Fitting a nanobody to a SnoaL-like domain

This site on a SnoaL-like domain-containing protein combines water-avoiding aromatic side chains with acidic and basic ones. A binder must cover the oily surfaces without leaving buried charges unpaired.

Target sequence: MDRKHVEEWLATYERLWRTPGTDALVTLFTEDASYQQGPYWTPVVGLPAIARMWEKQRKGPDEVFQLTTEIVAVEGDTAVSRQEVRYGDPVDQEYRDLWVMRFADDGRCRSFEEWPFWPGQQPADSPDGS

Starting nanobody: QVQLVESGGGLVQPGGSLRLSCAASGFTFSKYRMNWVRQPPGKGLEWVSDIDHKTGKKTYVDSVEGRFTIIRDNDKKMVYLQMTSLKTEDTAVYYCAKDLGRFPLAVLEHEGQGTQVTVSS

The predicted pose of the binder on its target:
Amino acid sequence: MDRKHVEEWLATYERLWRTPGTDALVTLFTEDASYQQGPYWTPVVGLPAIARMWEKQRKGPDEVFQLTTEIVAVEGDTAVSRQEVRYGDPVDQEYRDLWVMRFADDGRCRSFEEWPFWPGQQPADSPDGS
Amino acid sequence: QVQLVESGGGLVQPGGSLRLSCAASGFTFSKYRMNWVRQPPGKGLEWVSDIDHKTGKKTYVDSVEGRFTIIRDNDKKMVYLQMTSLKTEDTAVYYCAKDLGRFPLAVLEHEGQGTQVTVSS
Repeated sequence: MDRKHVEEWLATYERLWRTPGTDALVTLFTEDASYQQGPYWTPVVGLPAIARMWEKQRKGPDEVFQLTTEIVAVEGDTAVSRQEVRYGDPVDQEYRDLWVMRFADDGRCRSFEEWPFWPGQQPADSPDGS
Repeated sequence: QVQLVESGGGLVQPGGSLRLSCAASGFTFSKYRMNWVRQPPGKGLEWVSDIDHKTGKKTYVDSVEGRFTIIRDNDKKMVYLQMTSLKTEDTAVYYCAKDLGRFPLAVLEHEGQGTQVTVSS
């Protein structure tokens, strides 16, 4: 897996994110892919389930957002990228996301993990409430 | 300070019904999409349903479609989940959530204690 493939894969991800429908997700994910929307969420498993999640959670073609992506590392079949996402004009929601992606031999993603952060996130409480 | 308080859970037999309630305070309720999220024993969080603040459009995870109904009351600042035809796999702690973020984000923030639903013979 080289950096150029990861760049092309990420560019395709953004294009599909902006495109209605989910038929082309087969170009990004394997049939048995795992998609985890955060470390505490149950993974969505299988391309049909991933497609349903994408279609239900996207709010339509009128939803305006800006995306900045930086590849942090590529090693073996694994890539890590950092995203900044800004919804709205003027911006009314923003978050940063770390994606951990594992690729199959055919270049499609077999495992996709999000590690998201957003402004105003509360600190974790300790057992003594400090 | 955002607060969400869930109630209405309990022990029911398969095929039974329950109505969960969520009382919201500390934000302009009518401006936010509201969600139900659940956590089955020993498993991660699973999104269940949401209701849009502008259109009132309701969406559901496939496994509850046709059995659960999400309802909002902006005047009372309440969200409800009417559950029917309950199955043992619906056993979970249920949380309501203010605006889980936009795709692809899934964030459970400002959760309350949740309310336990147990479906058992």

All structures and binding effects here are computed predictions, not measurements. Numbering is sequential, not by an antibody scheme. Each step mutates the reference, the best nanobody so far.

Q: Binder R102 forms salt bridges with target E63 and D92, while binder A106 touches target Q37 and W41. What is the expected affinity change for R102Y+A106M?

A: None to speak of, so the reference stays. Y102 keeps a contact with target Y87, and M106 only grazes the surface. The lost salt bridges may be worth little, since water competes for exposed charges.

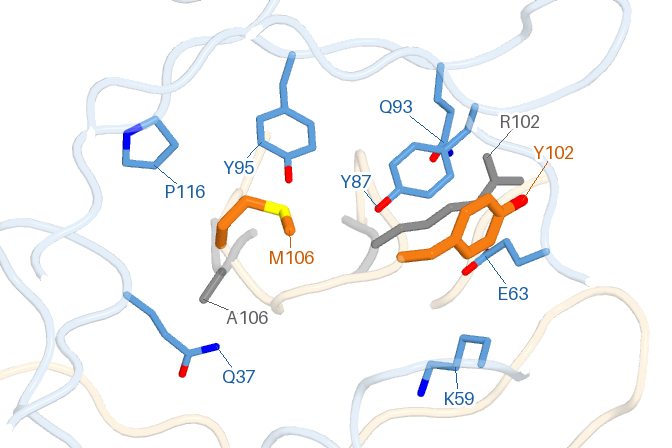
R102Y+A106M near target Q37, E63 and Y87, with old side chains gray, new ones orange and target residues blue. Throughout, dashed lines are the polar contacts of just the one model drawn; a bond that most other predictions lack is treated as absent in the text.

Q: Binder L105 rests against target Y95 and P116, and R102 has its acidic partners. Would ordering R102Y+L105F give me a better binder?

A: No, an equivalent one is predicted. Y102 lies against target Y87, Q93 and Y95, while F105 moves to target Q37. Gains and losses plausibly cancel.

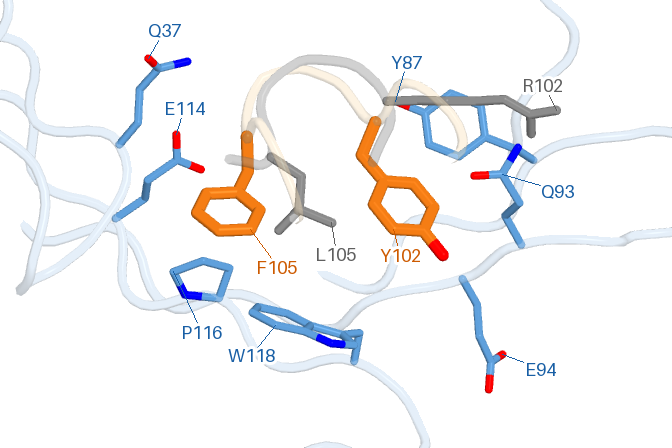
R102Y+L105F near target Q37, Y87 and Q93.

Q: Binder R33 sits by the like-charged target K59, G101 skims target Q93, and R102 and A106 have their original contacts. Is R33W+G101Y+R102L+A106N something I'd regret ordering?

A: Not really; predicted binding is unchanged. W33 and L102 meet target K59, Y101 target Y87, and N106 target Q57. Relief of charge repulsion may offset the lost salt bridges.

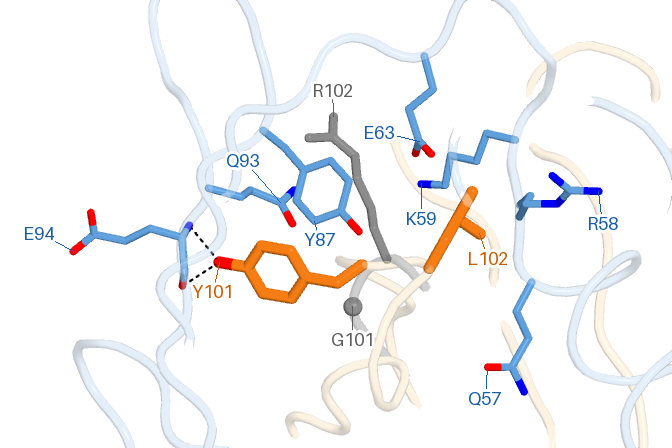
G101Y+R102L near target K59, E63 and Y87.

Q: Binder P104 touches target W17 and E114, and R102 leans on target Y87. What is the expected affinity change for R102F+P104N?

A: Essentially none. F102 reaches target W17, Q57 and R58, and N104 meets target Y95. Binder F103 loses its backbone hydrogen bonds, so the loop seems merely to trade contacts.

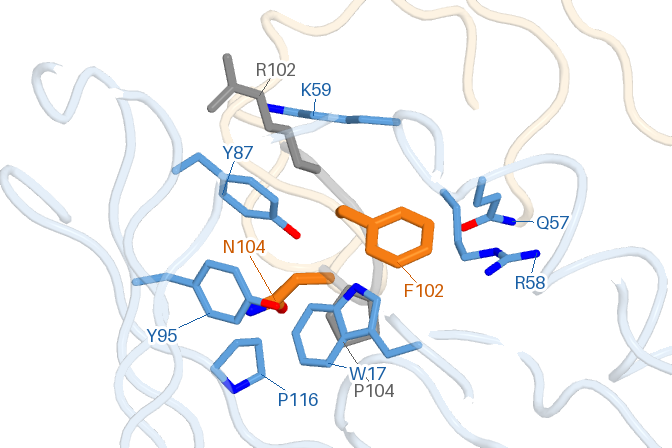
R102F+P104N near target W17, Q57 and Y95.

Q: Binder V107 contacts target W118, and P104 lies beside target E114. Would P104R+V107I give me a better binder than I have now?

A: No, a comparable one is expected. R104 forms a salt bridge with target E114 and hydrogen bonds with target Y13 and Y35; I107 touches target P116 and W118. The cost of stripping water from arginine may absorb the gain.

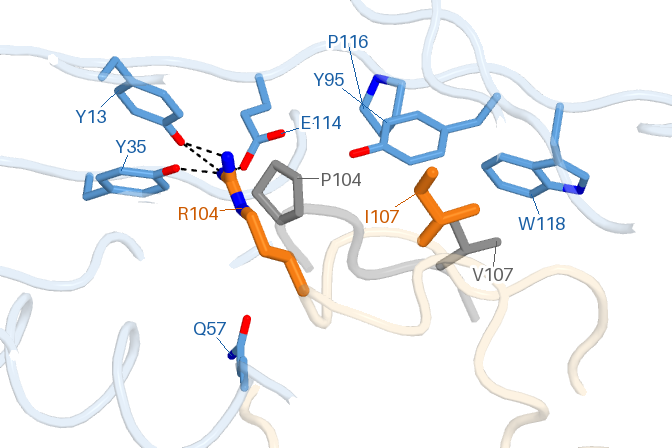
P104R+V107I near target Y13, Y35, E114 and W118.

Q: Binder L100 has no steady partner, R102 pairs with target acids, F103 nestles against target W17, M53 and W54, and E109 touches target W118. Would I regret L100R+R102E+F103L+E109D?

A: Not really; computed binding is about level, and the starting design remains the reference. In a shifted pose, R100 pairs with target D92, while L103 and D109 keep much of the old packing. E102 approaches target E63, a repulsion that may cancel the new attraction.

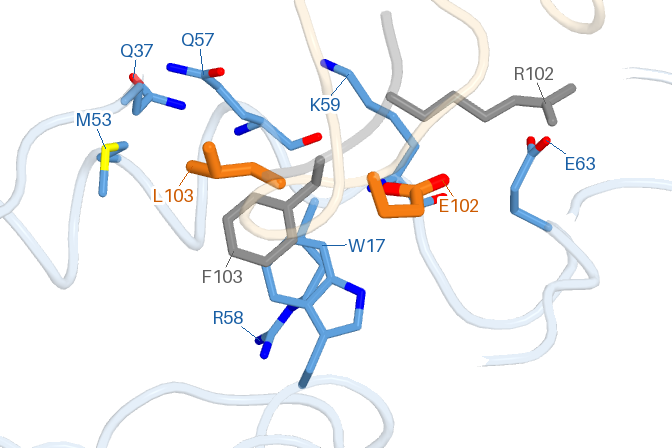
R102E+F103L near target W17, M53, K59 and E63.

Q: Binder L100 is still unengaged, and F103 also contacts target Q57 and R58. What is the expected affinity change for L100R+F103S?

A: An increase, making this the reference. The pose shifts: R100 forms a salt bridge with target D92 and lies along target Y87 and Q93, while S103 hydrogen-bonds to target Q37. Binder P104 and L105 both sit against target W17. The new charge pair and the rearranged loop could each contribute.

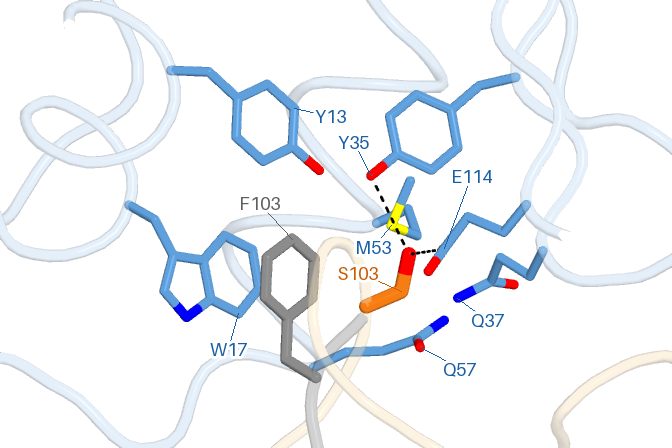
F103S near target W17, Q37 and M53.

Q: Binder P104 now fits against target Y13, W17 and W54, and V107 against target Y95, P116 and W118. Would ordering P104Y+V107M give me a better binder?

A: No, a worse one is predicted. The pose moves, Y104 trades the aromatic cluster for target Q57, and M107 loses target Y95. Salt bridges to target K56 also disappear. Tyrosine may not fit where proline does.

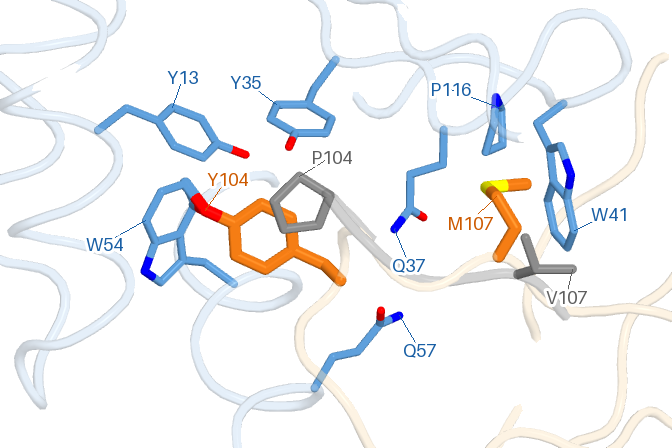
P104Y+V107M near target Y13, W54 and Q57, with the old binder laid onto the new pose.

Q: With binder P104 among those aromatics and E109 against target W118, is P104M+E109N something I'd regret?

A: Probably; modelled binding gets worse. M104 contacts target Y35, M53 and W54, and N109 stays on target W118, though binder E111 loses its hydrogen bond there. Giving up proline's packing against target Y13 and W17 is one possible cause.

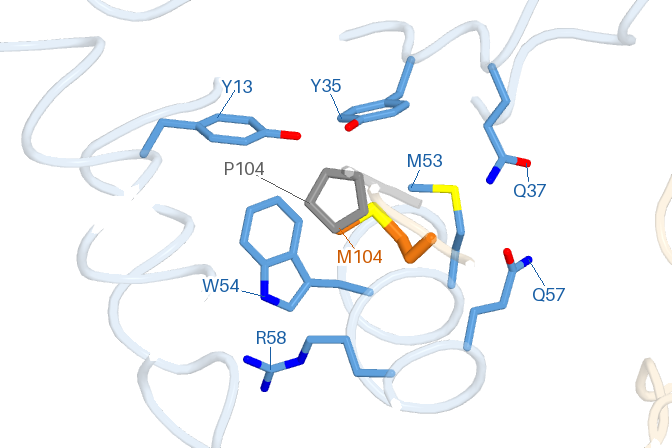
P104M near target Y35, M53 and W54, with the old binder laid onto the new pose.

Q: Binder Y32 only brushes target Q93, and E109 rests on target W118. What is the expected affinity change for Y32L+E109Q?

A: A decrease. Both replacements keep similar contacts, which explains little. Binder R102 leaves target Q57 and nears the like-charged target K59, so the effect may be indirect.

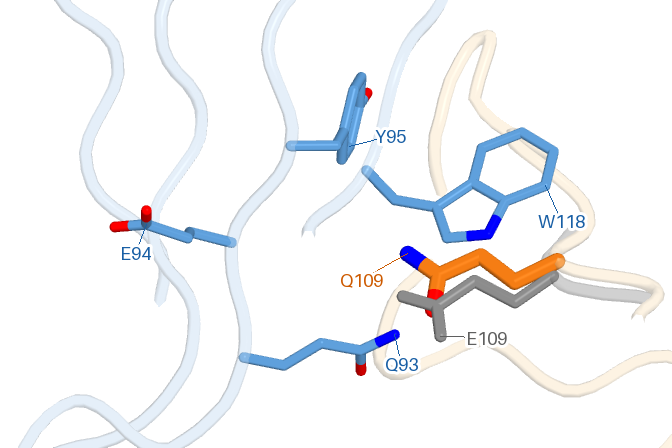
E109Q near target Y95 and W118.

Q: Binder D50 grazes target K56, S103 hydrogen-bonds to target Q37, L105 contacts target W17, L67, V85 and W99, and V107 touches target Y95, P116 and W118. Would D50Y+S103W+L105F+V107I give me a better binder?

A: Yes, a better binder is predicted, and it becomes the reference. In a new pose, W103 spreads across target W17, Y35, M53, W54, Q57 and R58. Y50 hydrogen-bonds to the backbone of target K56, F105 meets target Q57, and I107 holds target Y95 and W118. Burying tryptophan's broad ring plausibly helps, though its share is not isolated.

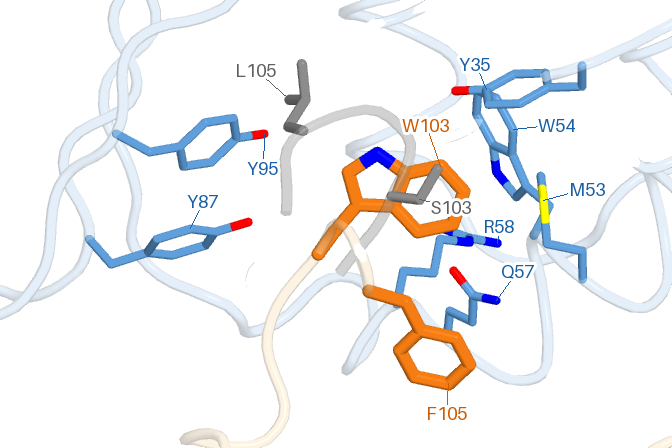
S103W+L105F near target Y35, M53, W54 and Q57.

Q: Binder R33 skims target Q57 and F105 rests on it, while P104 and I107 share target Y95. Would I regret ordering R33E+P104L+F105L+I107L?

A: Probably; predicted binding gets far worse. E33 gains a salt bridge with target K59, and every leucine finds contacts. However, binder Y50 loses its hydrogen bond and W103 loses target W54. Removing proline may loosen the loop, but the contacts hardly explain so large a drop.

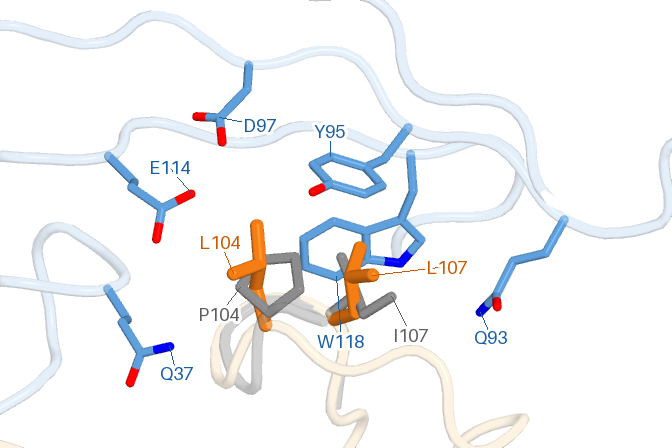
P104L+I107L near target Y95, E114 and W118.

Q: Binder R100 pairs with target D92, R33 and F105 lie by target Q57, and I107 spans target Y95 and W118. What is the expected affinity change for R33I+R100K+F105R+I107H?

A: A decrease. R105 keeps target Q57, but I33 has no steady contact, K100 makes no salt bridge, and H107 loses target Y95. Lysine apparently cannot reproduce arginine's fit, although any of these mutations could contribute.

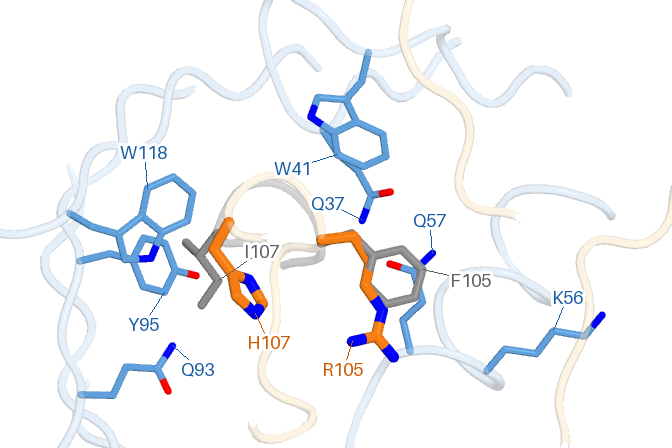
F105R+I107H near target Q57, Y95 and W118.

Q: Binder H53 has no lasting contact, and E109 now scarcely reaches target W118. Would ordering H53D+E109A give me a better binder?

A: Yes, by prediction, and both mutations enter the reference. D53 forms a salt bridge with target K59, while A109 makes no steady contact. The pose shifts, bringing binder W47 against target K56 and Q57. Matching the lysine's charge is a likely benefit, but cannot be separated from the effect of E109A.

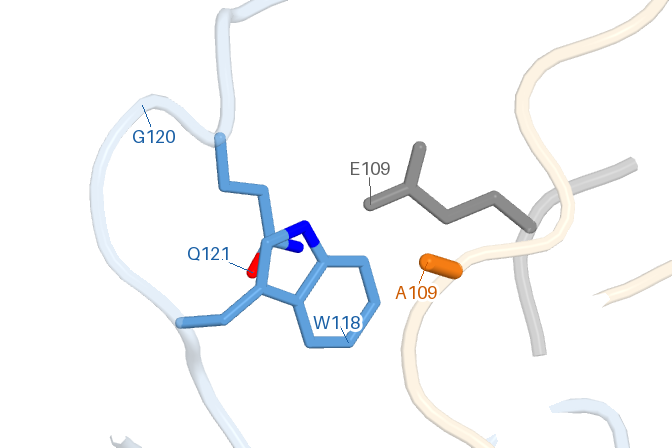
E109A near target W118, G120 and Q121.

Q: Binder Y50 and T59 now hydrogen-bond to the target backbone at R58 and K56, respectively. Is Y50F+T59H something I'd regret ordering?

A: Probably; computed binding weakens, so the reference stays. F50 only brushes target K56, and H59 has no steady partner. Both mutations remove a hydroxyl, suggesting that one or both hydrogen bonds matter.

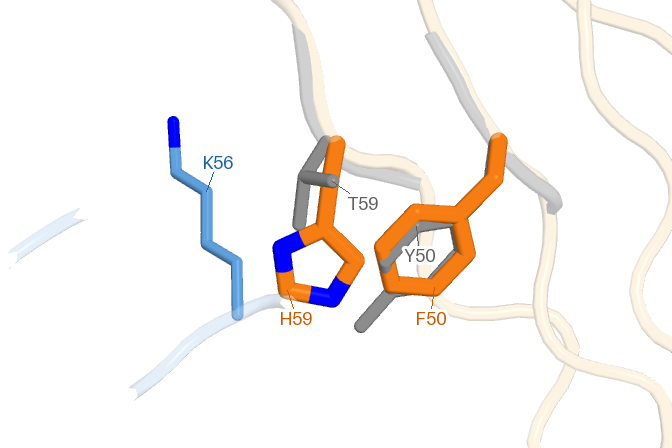
Y50F+T59H near target K56, with the old binder laid onto the new pose.

The best design overall carries D50Y+H53D+L100R+F103W+L105F+V107I+E109A. It is predicted to bind far better than the starting nanobody, with a confidently modelled interface.

Final sequence: QVQLVESGGGLVQPGGSLRLSCAASGFTFSKYRMNWVRQPPGKGLEWVSYIDDKTGKKTYVDSVEGRFTIIRDNDKKMVYLQMTSLKTEDTAVYYCAKDRGRWPFAILAHEGQGTQVTVSS

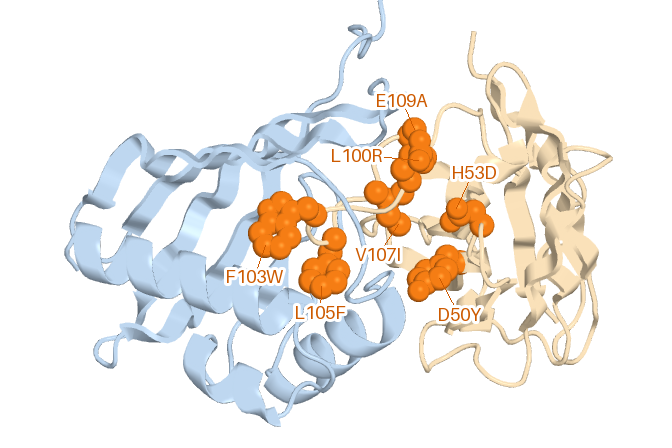
The final complex, with the target pale blue, the binder pale orange and side chains that differ from the start as orange spheres.

The predictions favor a hydrophobic loop set into the target's aromatic surface. Binder W103 ends up against target Y13, W17, F65 and W99, and F105 against target Y35, M53 and W54, with compact P104 between them and I107 on target W41. Around this core, they favor arginine at binder position 100 for target D92, an acid at 53 for target K59, and hydroxyl side chains at 50 and 59 for the target backbone. The unmutated binder L45 adds backbone hydrogen bonds with target Y40 and T42, while binder D62 and E65 pair with target K56.

Because the mutations come in groups, these preferences are inferences. With that caution, the predictions argue against bulky replacements for binder P104 once it sits among the aromatics, against lysine in place of R100, and against removing the hydroxyls at 50 and 59 together.